# Designing a minibinder against an archease domain-containing protein

The target is an archease domain-containing protein from Chloroflexota.

Target sequence: MVRPPAFEELDHTADLALLIRGATLPELFVNAARAMFAQMTDQEPGQPAVKRRVRVTGIDVESLLVAWLNELLFLSETKREVYSGFQIHSLSARELRATVKGGPSAELDLLIKSATFHNLTVEAGPEGFQATVVLDV

Starting binder: QNPGFSAKKEARKINKLFSEFMKKGPSPEEIIEAFGELREILKEFEENKDQLSEEEQEFLESELAKLFGDLAEFLERFQ

In silico complex, binder last:
Amino acid sequence: MVRPPAFEELDHTADLALLIRGATLPELFVNAARAMFAQMTDQEPGQPAVKRRVRVTGIDVESLLVAWLNELLFLSETKREVYSGFQIHSLSARELRATVKGGPSAELDLLIKSATFHNLTVEAGPEGFQATVVLDV
Amino acid sequence: QNPGFSAKKEARKINKLFSEFMKKGPSPEEIIEAFGELREILKEFEENKDQLSEEEQEFLESELAKLFGDLAEFLERFQ
């Protein structure tokens, strides 16, 4: 390795970091999903045409958050949908059950491959919970 | 080895593999390679699962099954 080129395109390695807050853990999870889809599209949420049930598991709150976001990304990709309504029915240390609502996706502004574990910590404080989620785009 | 195996490390390997095939437009060859990587993760899990609690085993079994199903769904797009 002699010397690097003057610049490189790192589109395949780009990351997006989102600071998510919520007064409760369910609110943190809803706000994370809402923020993620807001990055993907400016599509106005009309009348929801689609409802989907989602169940994910985790071993701690961070893994549960990652599983939540990645399940939504997988559904979005395979069903060609975007979601704007999120209702968590139950959330424990190891399981989340929710219903998500949305509609067919148009052309997306940003393609997100996954939510990652990079420096992910869900922190509790006087005003509730927060986490910085790094998304692989 | 002991330092190379834990429920969190396995979850990170699964997450990285998921991210790789969620890239735009994976080829059938890339999906087949991902199945090969999944097989290696499964082998490591099977060889070391006695080190995990029942809850950790159930979690990883669920994650591995989901990843297998996700890869299979992507491969079906080429049939």
């Amino acid at each position: 390795m002699v010397r690097p080129p003057a610049f490189e395109e790192l589109d395949h390695t780009a990351d997006l970091a989102l600071l998510i807050r919520g007064a409760t853990l369910p609110e943190l999870f809803v706000n994370a999903a809402r923020a993620m889809f807001a990055q993907m599209t400016d599509q106005e949420p009309g009348q929801p045409a689609v409802k989907r049930r989602v169940r994910v598991t985790g071993i701690d709150v961070e893994s549960l958050l990652v599983a939540w976001l990645n399940e939504l990304l997988f559904l979005s990709e395979t069903k060609r949908e975007v979601y704007s309504g999120f209702q968590i029915h139950s959330l424990s240390a190891r399981e989340l059950r929710a219903t998500v609502k949305g509609g067919p996706s148009a052309e997306l502004d940003l393609l997100i491959k996954s939510a990652t574990f990079h420096n992910l910590t869900v922190e509790a404080g006087p005003e509730g919970f927060q986490a910085t989620v790094v998304l692989d785009v | 080895q002991n330092p190379g195996f834990s429920a969190k490390k396995e979850a990170r390997k699964i997450n990285k593999l998921f991210s790789e095939f969620m890239k735009k437009g994976p080829s059938p060859e890339e999906i087949i390679e991902a199945f090969g990587e999944l097989r290696e993760i499964l082998k490591e899990f099977e060889e070391n699962k006695d080190q995990l609690s029942e809850e950790e085993q159930e979690f990883l079994e669920s994650e591995l099954a989901k990843l297998f199903g996700d890869l299979a769904e992507f491969l079906e797009r080429f049939q």

Every structure and outcome here is a computed prediction, and no binding has been measured.

1. Problem: Binder N15, in helix 1, hydrogen-bonds to the backbone of target A115 and rests against target F117. What does N to S at position 15 do? Solution: The variant ranks far lower than the starting design and has no reliable predicted placement on the target. Serine is probably too short to reproduce the amide's contacts.

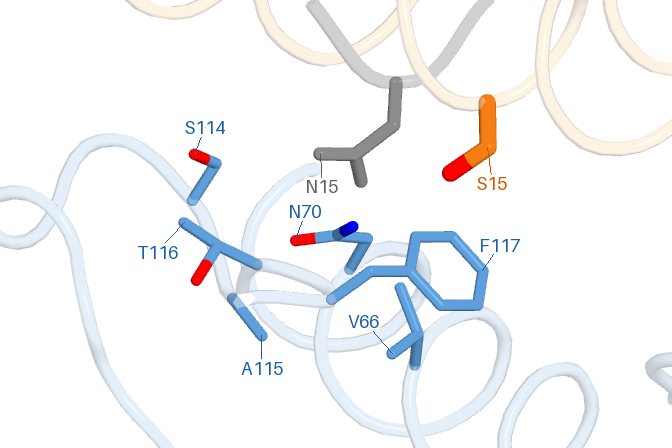
N to S at position 15 near target A115 and F117, with the old side chain gray, the new one orange and target residues blue. The close-ups each come from a single predicted structure, whose polar contacts are dashed; a bond that most other predictions lack is treated as absent in the text.

2. Problem: In helix 3, binder K66 forms a salt bridge with target E71. How does K to I at position 66 fare? Solution: It is far inferior by the score, and its docking is uncertain. Isoleucine cannot pair with a carboxylate, which likely explains the drop.

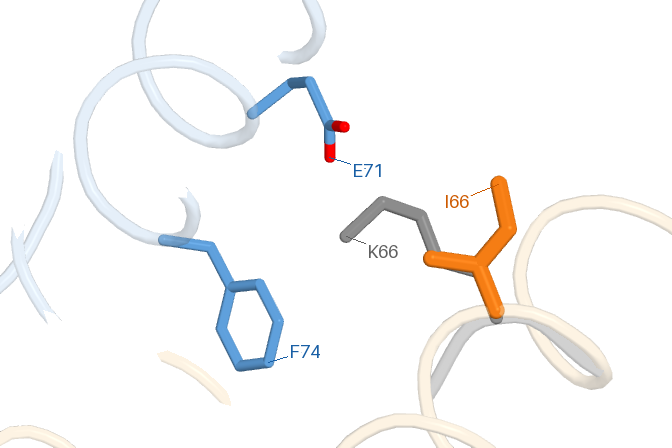
K to I at position 66, overlaid on the earlier pose, near target E71 and F74.

3. Problem: Binder R12, in helix 1, lies against target F117. What follows from R to K at position 12? Solution: This design ranks higher and becomes the current lead. Lysine keeps both the positive charge and the F117 contact, so the contacts do not explain the gain.

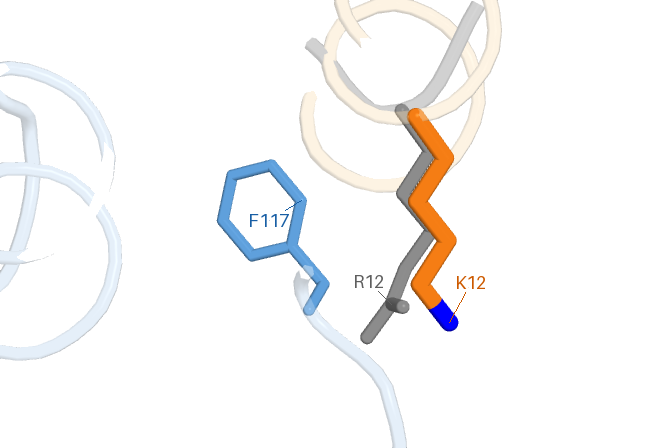
R to K at position 12 beside target F117.

4. Problem: Binder F18, in helix 1, touches target N70, F74 and S114, while binder R77, in helix 3, forms a salt bridge with target E77. What if F to A at position 18 comes with R to D at position 77? Solution: The pair ranks far below the current lead, with no dependable binding mode. Lost ring packing or repulsion from target E77 could be responsible, and this round cannot separate them.

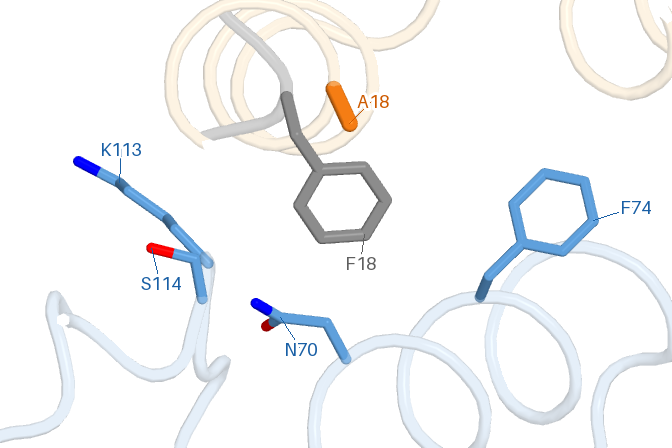
F to A at position 18 near target N70, F74 and S114.

5. Problem: What does F to N at position 18 do alone, replacing the ring that meets target N70, F74 and S114? Solution: By the score it is greatly inferior. The modelled complex is uncertain, plausibly because a small polar amide cannot cover the surface that phenylalanine does.

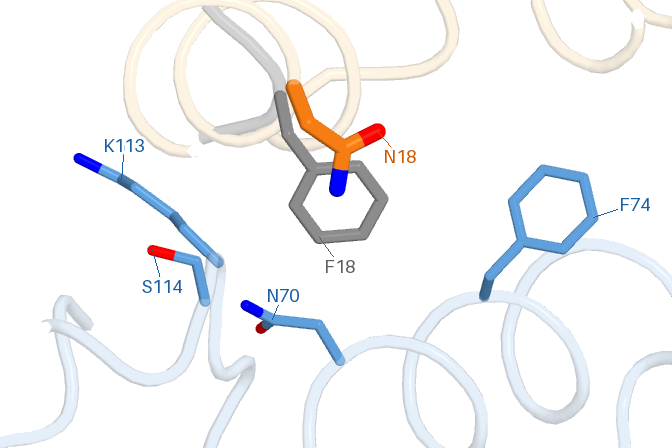
N in place of F at position 18, near target N70, F74 and S114.

6. Problem: Binder E73, in helix 3, leans on target F74 and T78. Where does E to M at position 73 rank? Solution: It ranks much lower. Methionine still touches target F74 but loses T78, suggesting that this spot suits a polar or charged tip more than a hydrophobic one.

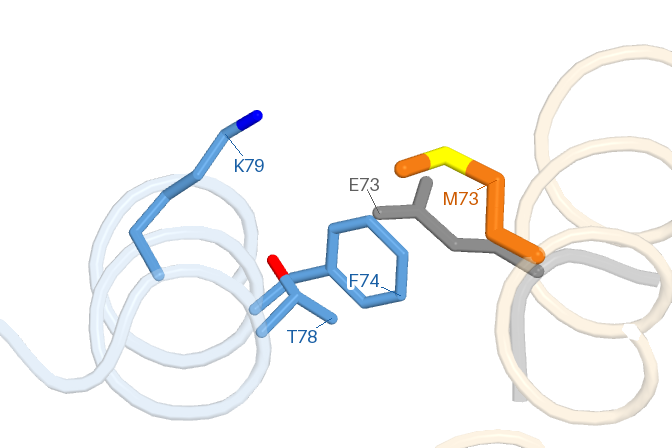
E to M at position 73 near target F74, T78 and K79.

7. Problem: Binder F59, in helix 3, covers target loop residues G58 and I59. What comes of F to H at position 59? Solution: The result is far inferior by the score, and the binder has no convincing placement. The more polar ring may be a poor partner for this nonpolar patch.

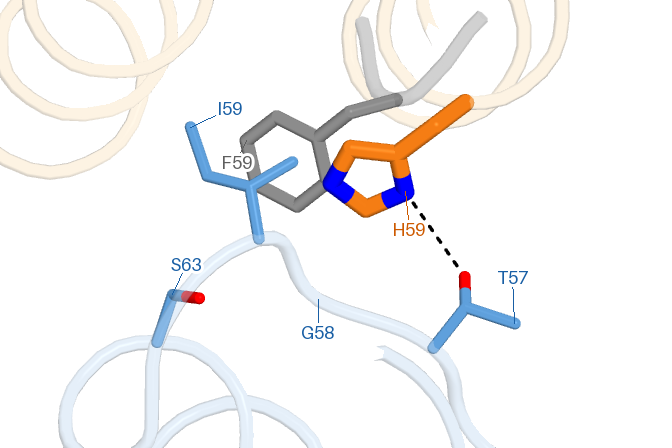
F to H at position 59 near target T57, G58 and I59.

8. Problem: The binder's own F74, in helix 3, sits against target F74, E77 and T78. What is the effect of F to Y at position 74? Solution: The design ranks far lower. Tyrosine hydrogen-bonds to target E77 and still touches T78, but leaves target F74. The new bond apparently cannot make up for the lost contact between rings.

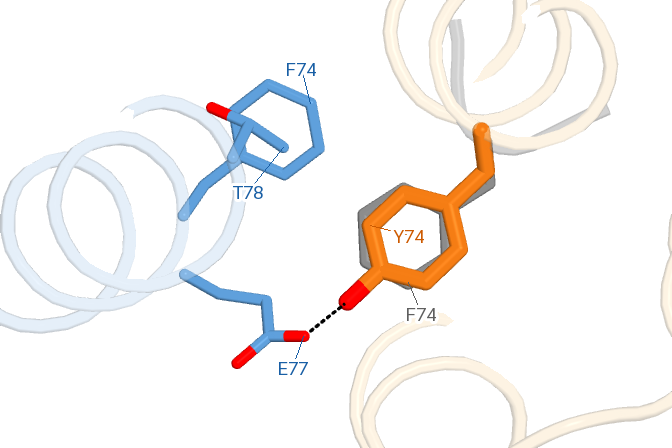
F to Y at binder position 74 near target F74, E77 and T78.

9. Problem: Return to binder F18 and its target neighbours N70, F74 and S114. How does F to E at position 18 compare? Solution: It falls far lower in rank, without a trustworthy pose. Putting a charge where a ring packs is probably costly, and all three replacements tried here remove a large hydrophobic surface.

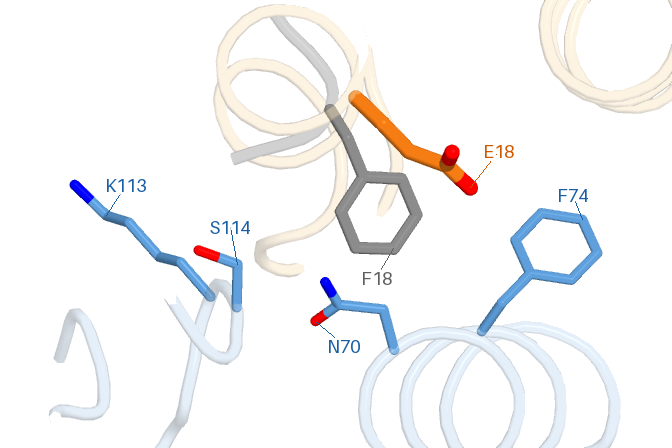
F to E at position 18 near target N70, F74 and S114.

10. Problem: Binder F74 meets target F74, E77 and T78 in the current lead. What about F to A at position 74? Solution: This variant is much inferior by the score, and its position on the target is unresolved. A methyl group likely cannot reach the target's ring, the contact that tyrosine also gives up.

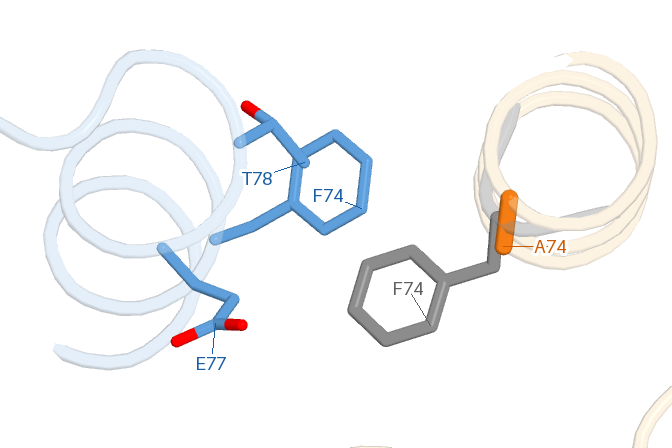
F to A at binder position 74 near target F74, E77 and T78.

11. Problem: Binder K66 pairs its charge with target E71. What happens with K to H at position 66? Solution: The edit ranks far lower. Histidine hydrogen-bonds to E71, but the salt bridge is gone. Since histidine is mostly neutral, this result and the isoleucine result both suggest a need for positive charge.

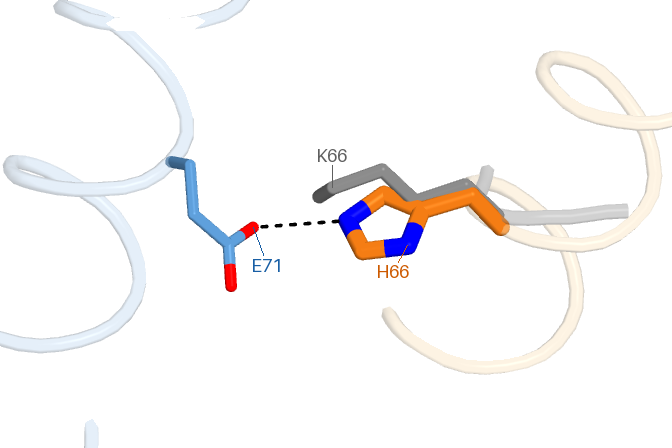
K to H at position 66 beside target E71.

12. Problem: Binder F59 lies over target G58 and I59. How does F to V at position 59 fare? Solution: It is superior by the score and joins K12 in the current lead. Valine touches target T57, G58, I59 and R94. Binder K8 gains contact with target F117, and binder L60 with target I59. Meanwhile binder S19 loses its hydrogen bond to target D136, and binder M22 leaves target L73 and F74. A compact side chain that, unlike histidine, is nonpolar may seat the helix more snugly.

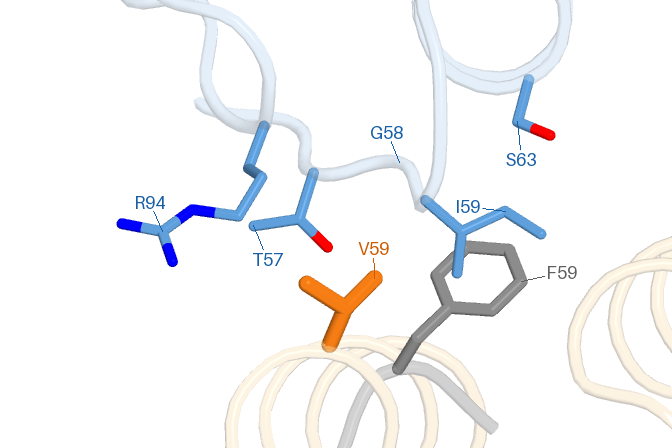
F to V at position 59 near target T57, G58, I59 and R94.

13. Problem: In helix 3, binder E55 forms a salt bridge with target R94, and binder L60 touches target I59. What do E to G at position 55 and L to W at position 60 do together? Solution: They rank far lower, and no clear binding mode emerges. Glycine removes the charge and may loosen the helix, while tryptophan may crowd the target loop. Neither can be blamed individually.

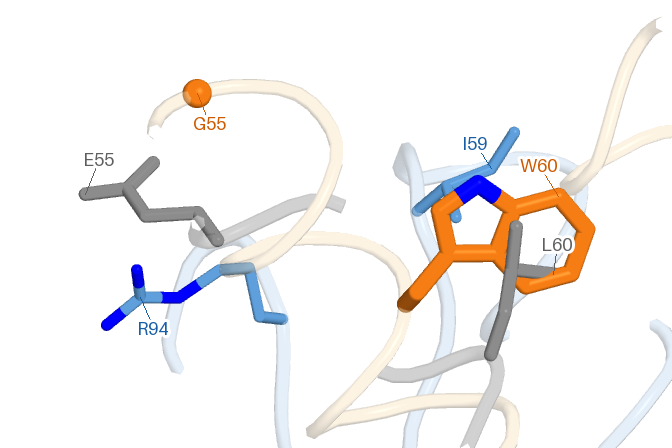
E to G at position 55 and L to W at position 60, overlaid on the earlier pose, near target I59 and R94.

14. Problem: Binder K8, in helix 1, runs along target I59 and F117 and forms a salt bridge with target D60. Where does K to W at position 8 land? Solution: By the score it is far inferior, with doubtful docking. The bulky, neutral ring cannot pair with D60 and may not fit where flexible lysine does.

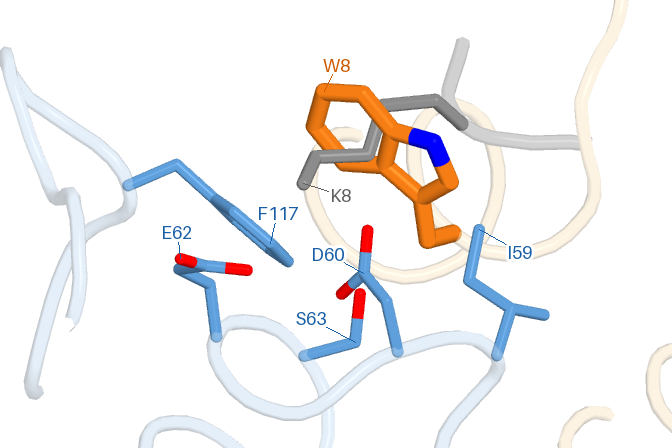
K to W at position 8, overlaid on the earlier pose, near target I59, D60 and F117.

15. Problem: Binder K66 still has its salt bridge with target E71. What does K to R at position 66 bring? Solution: It ranks higher, and the current lead takes on the edit. Arginine keeps the bridge and packs against target V56 and E71. New hydrogen bonds link binder S62 to target R55 and the backbone of binder V59 to target T57. Binder N15 switches its hydrogen bond from target A115 to N70. Positive charge with longer reach is the likely advantage.

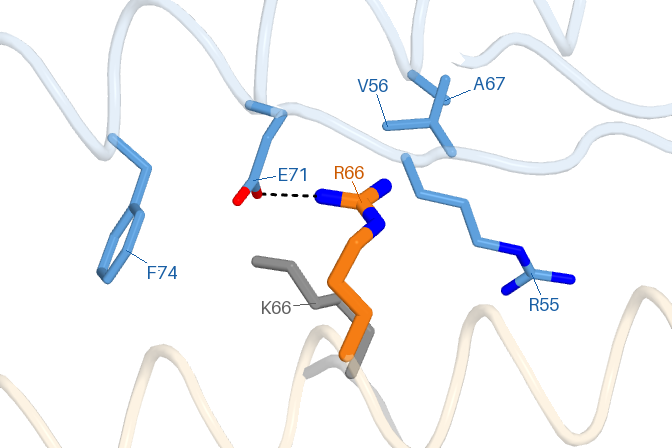
K to R at position 66 near target R55, V56 and E71.

16. Problem: Binder S19, in helix 1, hydrogen-bonds to target S114. Binder D70, in helix 3, touches target F74 and sits near the like charge of target E71. What results from S to G at position 19 with D to Y at position 70? Solution: The pair is superior by the score, and both edits are kept. Glycine only grazes S114, while tyrosine hydrogen-bonds to E71 and rests on it and target F74. Binder V59 loses its backbone bond to target T57, binder S62 its packing on T57, and binder R66 its packing on E71. Replacing repulsion with a hydrogen bond plausibly helps, but neither edit is tested alone.

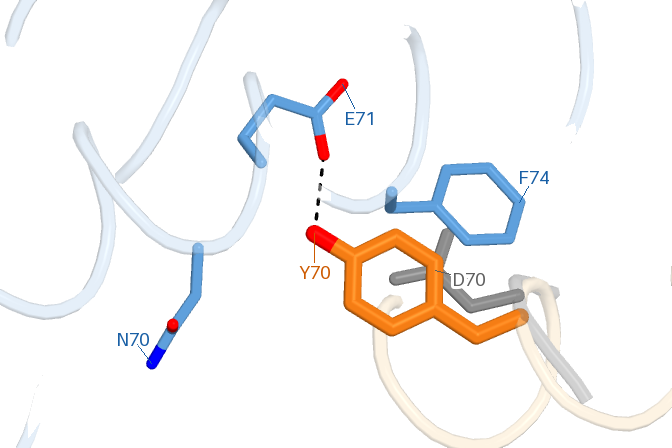
D to Y at binder position 70 near target N70, E71 and F74.

The best design overall comes from round 16. It carries K12, G19, V59, R66 and Y70, ranks far higher than the start, and has a confidently predicted interface.

Final binder: QNPGFSAKKEAKKINKLFGEFMKKGPSPEEIIEAFGELREILKEFEENKDQLSEEEQEVLESELARLFGYLAEFLERFQ

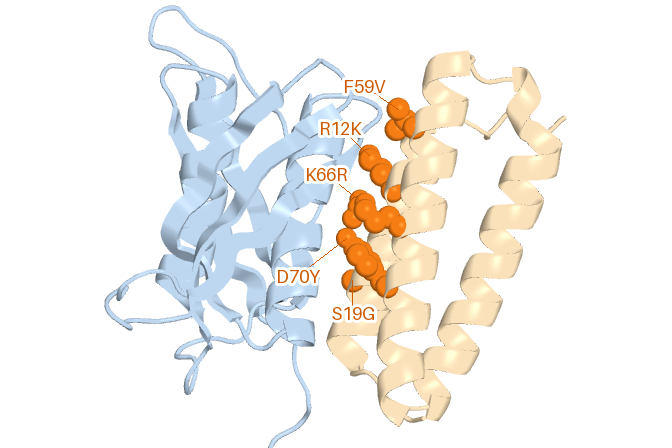
The whole final complex, with the target pale blue, the binder pale orange and side chains that differ from the start as orange spheres.

What, then, does this target want? On binder helix 1, the predictions favor lysine at 8 to pair with target D60, lysine at 12 against target F117, asparagine at 15 for hydrogen bonding, and phenylalanine at 18 against target N70, F74 and S114.

On binder helix 3, they favor a compact nonpolar residue at 59 beside target G58 and I59, a positive charge at 66 facing target E71, preferably arginine, and phenylalanine at 74 against the target's F74. Glutamate is preferred at 73, where it forms a salt bridge with target K79 in the final model. Tyrosine at 70 appears to suit target E71 and F74, though it is tested only alongside glycine at 19.

The predictions argue against removing the charge at binder positions 8, 66 or 73, shortening 15, making 59 polar, making 18 or 74 smaller or more polar, and combining glycine at 55 with tryptophan at 60. A new hydrogen bond is not expected to compensate for a lost salt bridge or ring contact at this interface.